The binding site on the DUF6998 domain-containing protein from Pseudomonadota posed a problem of mixed chemistry. Its helices displayed nonpolar side chains among polar, acidic and basic ones, so a binder had to cover a surface that was partly oily and partly charged. All structures and binding effects described here were computed from models of the complex, not measured.

Target sequence: MALSQVQIIQSLAEALSWFEKELNWGVPQAELRHLSGRIGELYAAMITRGQMALAVNQHGYDVVSADGERISVKTITTSSHVSFNLETFDQVDRVIILRLVVEENEVSIEELLDCKSADARTE

Starting minibinder, 90 residues: MSEEEEEEEEEEAMRLALKYHIKLVDILFDLLYGVQNPGEVSEEEFERLAREARELARKNIKLVPEYEEVAEDVEKQIREMEEEFRRRKQ

Modelled complex:
Amino acid sequence: MALSQVQIIQSLAEALSWFEKELNWGVPQAELRHLSGRIGELYAAMITRGQMALAVNQHGYDVVSADGERISVKTITTSSHVSFNLETFDQVDRVIILRLVVEENEVSIEELLDCKSADARTE
Amino acid sequence: MSEEEEEEEEEEAMRLALKYHIKLVDILFDLLYGVQNPGEVSEEEFERLAREARELARKNIKLVPEYEEVAEDVEKQIREMEEEFRRRKQ
């Protein structure tokens, strides 16, 4: 699905608003992993002027930047670690790691890492 | 100004536009709440919320000119809610 940059902003804002509503309803953050993953992918697409990868992606990346970079996006909330699939990681050009920061039931996004995939392996 | 500096400024504009649109979405929900629950939101508060939503949309057009098409849709939604709010107050 190809979205304009404005449509990405719309989708991202709606997803974040919904994430906040779920938290206000008492849903644990751990049960919102699918939504937080979607938020992270939209955010990465926004900041790289890119697009979400097409359906059924077995290549290890989630977003393609405007420059054609294949990006693996990892979004965490309370976890302190991130894992990658080594069998598909060589198909990834860039890694973006985001944290959804929750304060007073408001959600914001923190960019923890944005680097070439080769540099991510050495961490 | 270098290309890298221009890209960073555009990224920051996009981040700020996102922040404003999130607030705008929250306001649209508050307006809808007032329409669906007569008496829970005063006319003065409804008008204040509508003004704030319009201002956020205008700010976003300045940050991301393509936002204008979104702003037109937002304006239509606000007008529809204003009409319904007045109808239910009568």
């Amino acid at each position: 699905m190809a979205l304009s940059q404005v449509q990405i902003i719309q989708s991202l804002a709606e997803a974040l608003s919904w994430f906040e509503k779920e938290l206000n309803w008492g849903v644990p953050q751990a049960e919102l992993r699918h939504l937080s993953g979607r938020i992270g992918e939209l955010y990465a697409a926004m900041i790289t002027r890119g697009q979400m990868a097409l359906a059924v992606n077995q290549h290890g990346y989630d977003v393609v930047s405007a420059d054609g970079e294949r990006i693996s996006v990892k979004t965490i909330t309370t976890s302190s670690h991130v894992s990658f699939n080594l069998e598909t990681f060589d198909q990834v050009d860039r890694v973006i790691i985001l944290r959804l920061v929750v304060e007073e039931n408001e959600v914001s996004i923190e960019e923890l890492l944005d680097c070439k995939s080769a540099d991510a392996r050495t961490e | 100004m270098s290309e890298e500096e221009e890209e960073e400024e555009e990224e920051e504009a996009m981040r700020l536009a996102l922040k404003y649109h999130i607030k705008l979405v929250d306001i649209l929900f508050d307006l809808l709440y007032g329409v669906q629950n007569p008496g829970e939101v005063s006319e003065e508060e409804f008008e204040r919320l509508a003004r704030e939503a319009r201002e956020l949309a205008r700010k976003n057009i300045k940050l991301v000119p393509e936002y204008e098409e979104v702003a037109e849709d937002v304006e239509k939604q606000i007008r529809e809610m204003e009409e319904e709010f007045r109808r239910r107050k009568q």

Each mutant was built from, and compared with, the best design up to that point, termed the template. Residues of the target are marked as such, and all others belong to the binder.

The first mutant combined E11→Q and A17→F in helix 1, where E11 grazed target I47 and A17 grazed target I9. The pair was predicted to reduce binding. The mutant could not be placed reliably on the target, so no new contacts could be assigned. A phenyl ring may have crowded the space around position 17, but its effect could not be separated from the loss of charge at position 11.

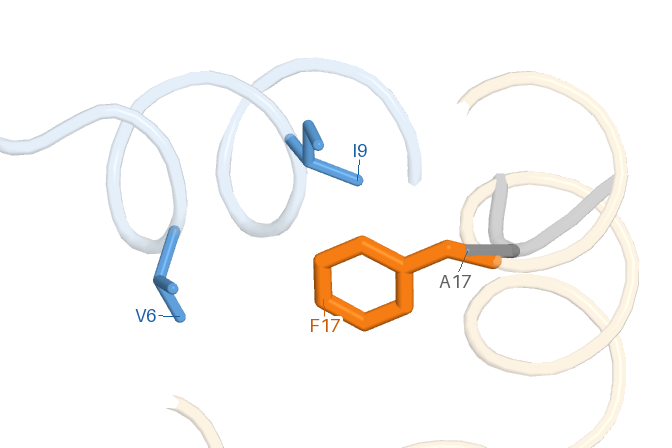
A17→F is shown near target V6 and I9, with the old side chain gray, the new one orange and target residues blue. Dashes in these pictures mark polar contacts in a single prediction; some don't hold up in repeat predictions, and the text doesn't count them.

R15→D was paired with V70→I. R15 in helix 1 formed a hydrogen bond to target Y43 and a salt bridge with target E111, while V70 in helix 3 rested against target V6 and Q10. The computed verdict was a large loss, and no dependable complex emerged. An aspartate facing target E111 plausibly turned attraction into repulsion, although the bulkier isoleucine may also have contributed.

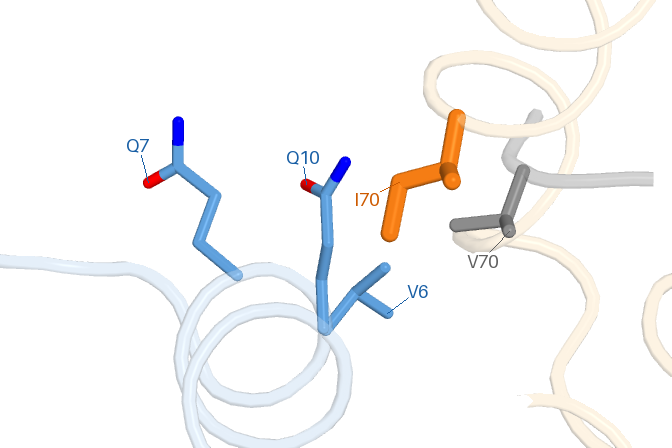
V70→I is shown with target V6, Q7 and Q10.

H21→L replaced a helix 1 imidazole that lay against target I9 and A13. This substitution was expected to make binding weaker, and it left the binder's placement uncertain. Leucine might have seemed a match for such nonpolar neighbors, so the result suggested that the flat shape or polar nitrogens of histidine mattered.

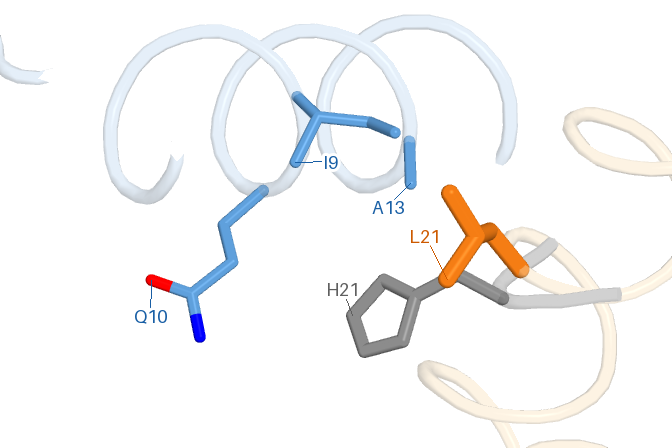
H21→L is shown beside target I9, Q10 and A13.

E10→D shortened the helix 1 side chain that formed a salt bridge with target R49. For predicted binding, the change was essentially neutral, and it was not retained. D10 preserved the salt bridge and also lay against the arginine, whose long, flexible side chain could apparently meet either acid.

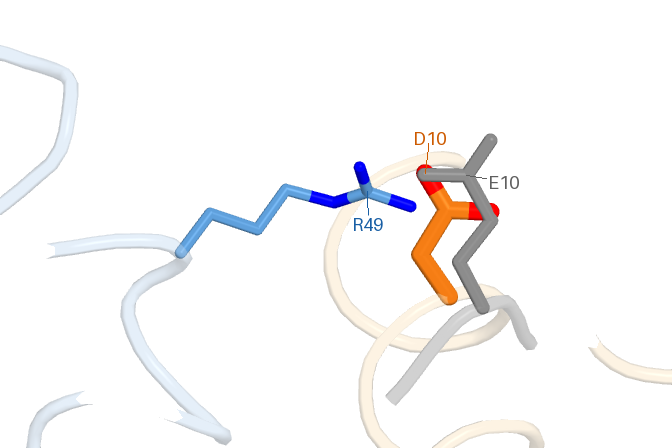
E10→D is shown opposite target R49.

M14→A trimmed a helix 1 side chain that contacted target Q5, I9 and M46. The substitution was expected to strengthen the complex, and this mutant became the template. A14 touched only target M46, but H21 gained contact with target Q10, and D26 formed a salt bridge with target K21. Removing methionine's bulk may have let the helix settle more favorably along the site.

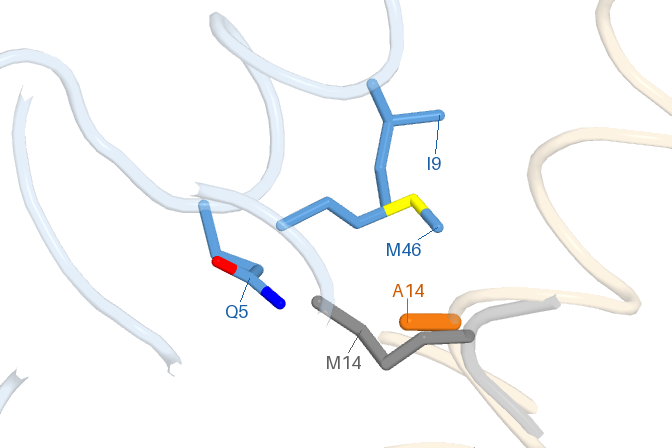
M14→A is shown with target Q5, I9 and M46.

L18→F altered the helix 1 residue seated among target L12, A13, L16, Y43 and M46. In this mutant, modeled recognition of the target was much poorer. No reliable bound arrangement was obtained, so contacts could not explain the loss. Exchanging a branched side chain for a rigid ring may have required an adjustment that this template did not readily make.

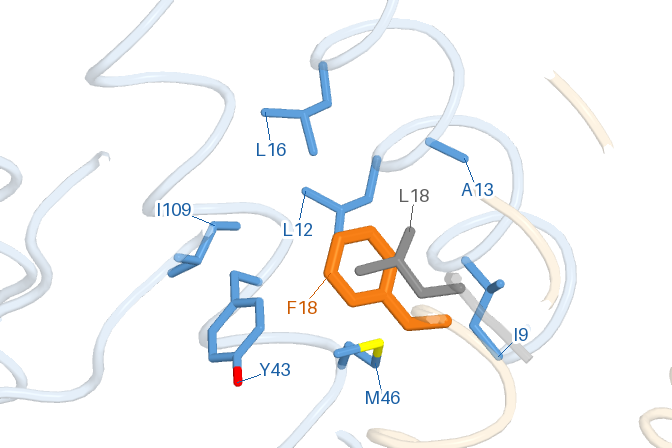
L18→F is shown among target I9, L12, A13, L16, Y43, M46 and I109.

R15→H removed the arginine that linked target Y43 and E111. It was predicted to have little effect on binding, and arginine was kept. H15 maintained the hydrogen bond to target Y43 and touched target M46. The salt bridges to target E111 and K21 disappeared, as did the contacts of E11 with target I47 and L18 with target Y43. A full positive charge at position 15 therefore seemed dispensable.

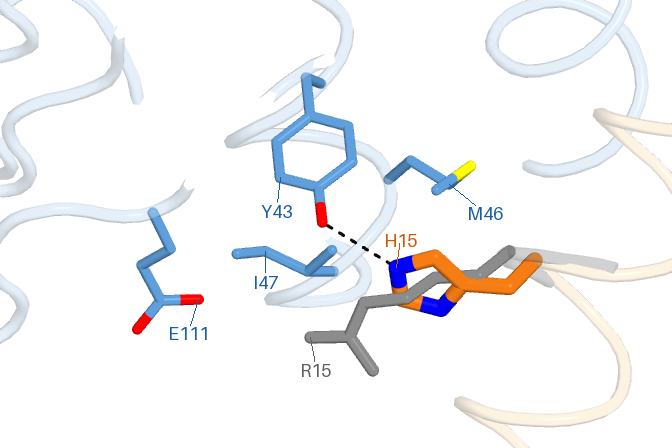
R15→H is shown near target Y43, M46, I47 and E111.

E6→R reversed a charge near the start of helix 1, at a position with no persistent target contact. The computed verdict was neutral, and the template stood. R6 likewise found no partner, and E11 lost its contact with target I47. Position 6 probably lay too far from the interface for its charge to matter.

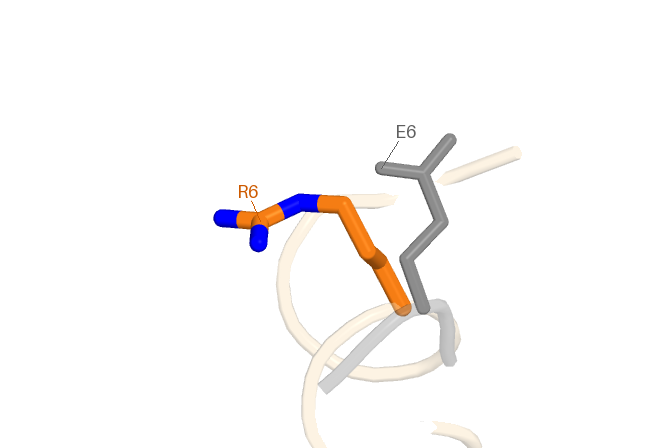
E6→R is shown with no target residue close enough to be drawn.

V25→Y and D26→R changed adjacent residues in helix 1. V25 touched target S17, while D26 hydrogen-bonded to that serine, paired with target K21 and sat near the like charge of target E20. Together, the substitutions were expected to make binding weaker. Y25 lay against target E14 and S17, and R26 formed salt bridges with target E20 and E106. R15 and H21 also gained contacts with target I47 and I9, respectively. These apparently favorable interactions did not explain the decline, which this mutant could not assign to either substitution.

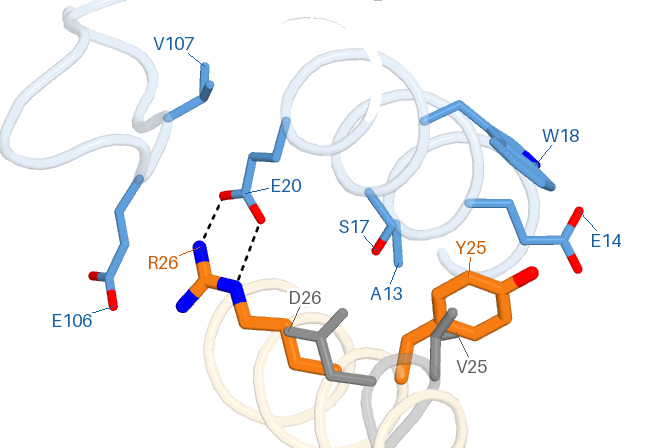
D26→R and V25→Y are shown with target A13, E14, S17, W18, E20, E106 and V107.

Y67→I replaced a helix 3 tyrosine that only brushed target V6. For predicted binding, the substitution was strongly detrimental, and the models gave no trustworthy complex. So light a contact hardly accounted for so large a loss. The ring may have supported the binder's own helical packing in a way that β-branched isoleucine could not.

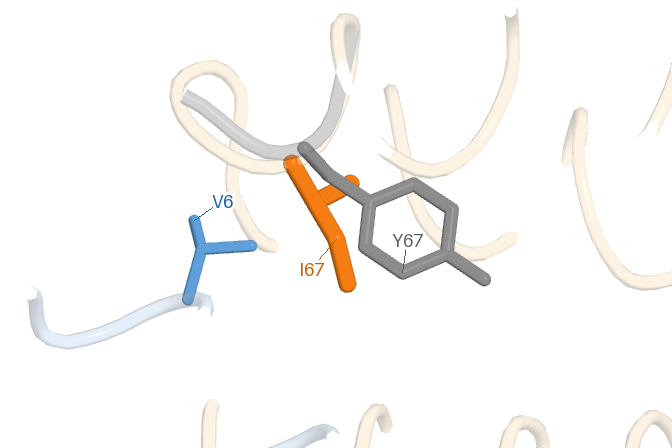
Y67→I is shown next to target V6.

L18→F was then combined with F29→N, both in helix 1. L18 occupied the patch formed by target L12, A13, L16, Y43 and M46, and F29 leaned on target K21. Modeled recognition of the target was better, and both substitutions entered the template. F18 contacted target L12, A13, L16 and M46, whereas N29 had no stable partner. E11 gained a salt bridge with target R94 while approaching target D114, H21 shifted from target Q10 and A13 to I9, and R15 lost its hydrogen bond to target Y43. Because L18→F alone had fared badly on the same template, its effect evidently depended on position 29. Removing the ring there may have freed the helix to accommodate one at position 18.

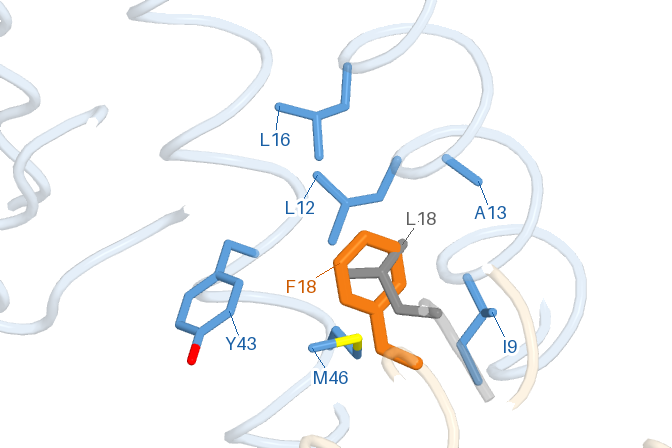
L18→F is shown with target I9, L12, A13, L16, Y43 and M46.

D26→R was examined alone in this template, where D26 had no lasting target contact. It was expected to strengthen the complex and was carried forward. R26 formed salt bridges with target E20 and E106 and a hydrogen bond to the backbone of target V107. F18, H21 and I22 gained contacts with target I9, Q10 and L16, respectively, while E11 left target R94 and D114, and V64 left target Q5. A long cationic side chain probably suited this acidic edge. The earlier loss with V25→Y and D26→R may thus have reflected the tyrosine or the different template.

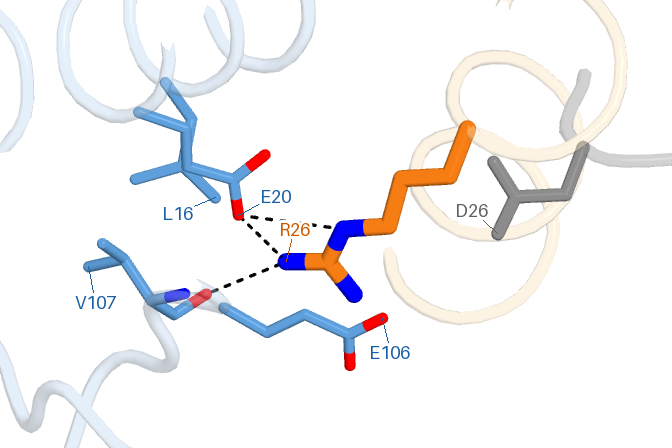
D26→R is shown near target L16, E20, E106 and V107.

V25→E put an acid where valine lightly touched target A13 and S17. It was predicted to reduce binding. E25 made no consistent contact, R26 lost its backbone hydrogen bond, and R15 and F18 parted from target I47 and I9. E7 approached the like charge of target E69, although E11 and Y67 gained contacts with target R94 and V6. A carboxylate without a partner may have been costly to hold so near the interface.

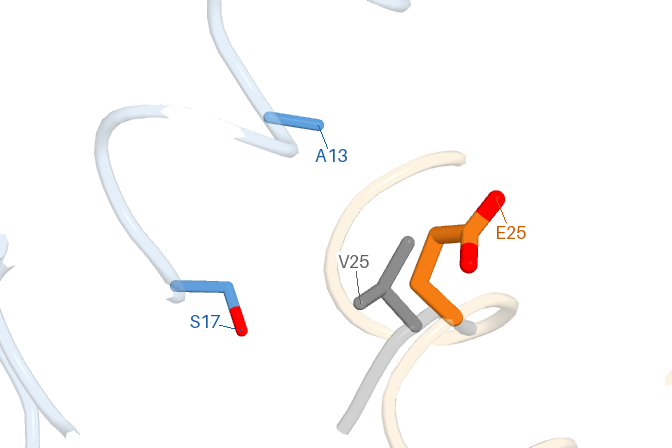
V25→E is shown beside target A13 and S17.

E11→T and A17→K revisited the helix 1 positions in marginal contact with target I47 and I9, respectively. The computed verdict was a large loss, with no well-defined binding mode. Both mutants that enlarged A17 had now lost ground, consistent with limited room there, but both had also removed E11, so the cause remained unresolved.

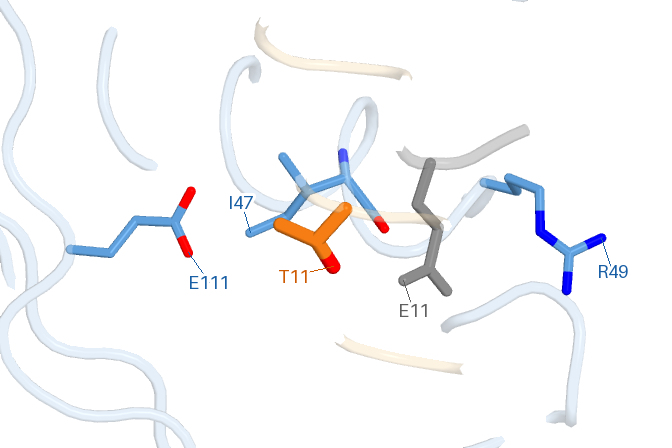
E11→T is shown near target I47, R49 and E111, with the mutant laid onto the template's pose.

H21→N placed a small amide where the imidazole met target I9 and Q10. This substitution was expected to make binding much weaker. N21 retained only target I9, and F18 lost that residue, although F18 gained target L16 and I22 gained target S17. Since neither leucine nor asparagine had replaced histidine successfully, the position seemed to need more than hydrophobicity or polarity alone, perhaps the ring itself.

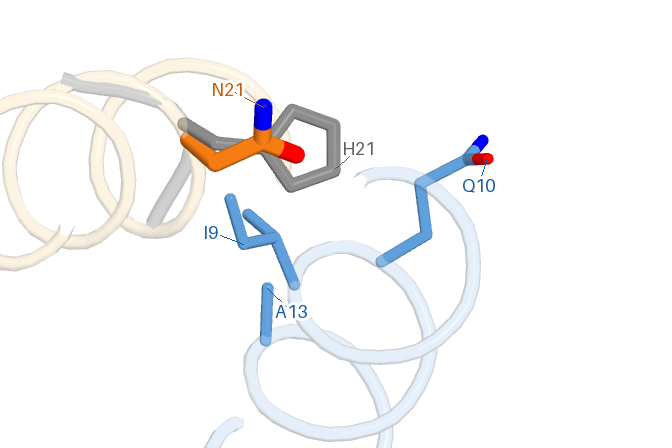
H21→N is shown with target I9, Q10 and A13.

Y67→F removed the hydroxyl from the helix 3 ring that skimmed target V6. For predicted binding, the change was beneficial, and the mutant became the template. F67 packed against both target V6 and I9. In addition, F18 reached target Y43, H21 regained target A13, and N29 hydrogen-bonded to target S17. With no hydroxyl to desolvate, the ring could probably sit more snugly against the aliphatic side chains.

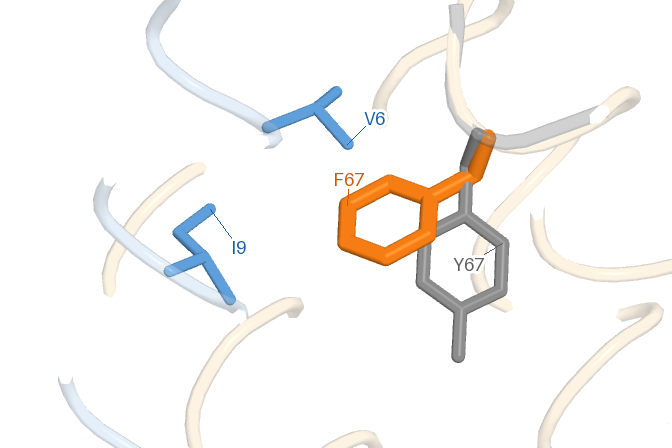
Y67→F is shown near target V6 and I9.

F67→L exchanged that ring, in contact with target V6 and I9, for a smaller aliphatic group. The substitution was expected to weaken the complex greatly. L67 touched only target V6, and F18 lost target Y43. Together with the isoleucine result, this suggested that the reach and flat face of an aromatic ring mattered more here than nonpolar character alone.

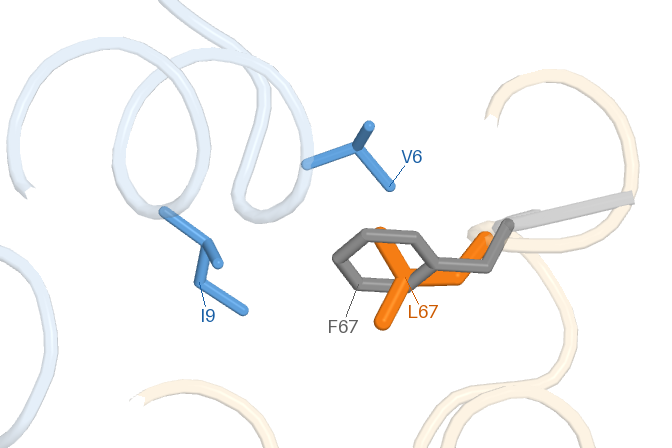
F67→L is shown with target V6 and I9.

R15→E reversed the charge of a side chain that lay along target I47 and paired with target E111. Modeled recognition of the target was poorer. E15 still touched target I47, but the salt bridge was gone and F18 no longer contacted target Y43. Because histidine had given up the same bridge at little cost in an earlier template, repulsion from target E111 was the likelier cause, in agreement with the mutant containing R15→D.

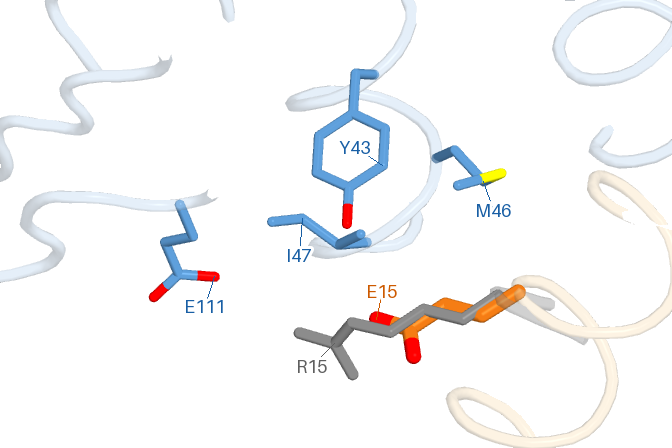
R15→E is shown beside target Y43, M46, I47 and E111.

The best design overall carried M14→A, L18→F, D26→R, F29→N and Y67→F. Its interface was modeled with confidence, and its predicted binding was far better than that of the starting design.

Final sequence: MSEEEEEEEEEEAARLAFKYHIKLVRILNDLLYGVQNPGEVSEEEFERLAREARELARKNIKLVPEFEEVAEDVEKQIREMEEEFRRRKQ

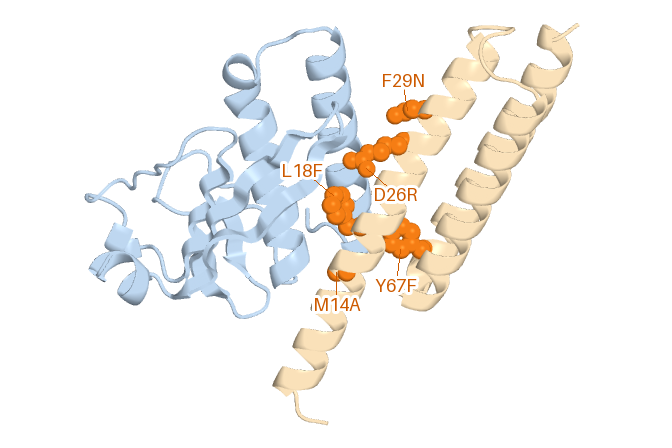
The final complex is shown with the target pale blue, the binder pale orange and side chains that differ from the start as orange spheres.

Taken together, the predictions favored a nonpolar center flanked by complementary charges. F18 carried the center, contacting target I9, L12, A13, L16, Y43, M46 and I109, with I22 alongside on target A13 and L16. This phenylalanine was favored only when position 29 had also changed from phenylalanine to asparagine. Nearby, the models preferred a small residue at position 14, histidine at 21 against target I9, Q10 and A13, and an aromatic ring at 67, best without a hydroxyl, against target V6 and I9. At the edges, they favored arginine at 26 facing target E20 and E106, and accepted either acid at 10 opposite target R49 and either arginine or histidine at 15.

The predictions argued against acids at positions 15 and 25, leucine or asparagine at 21, and aliphatic replacements at 67. Large side chains at 17 and 25 also appeared risky, although that evidence came only from double mutants.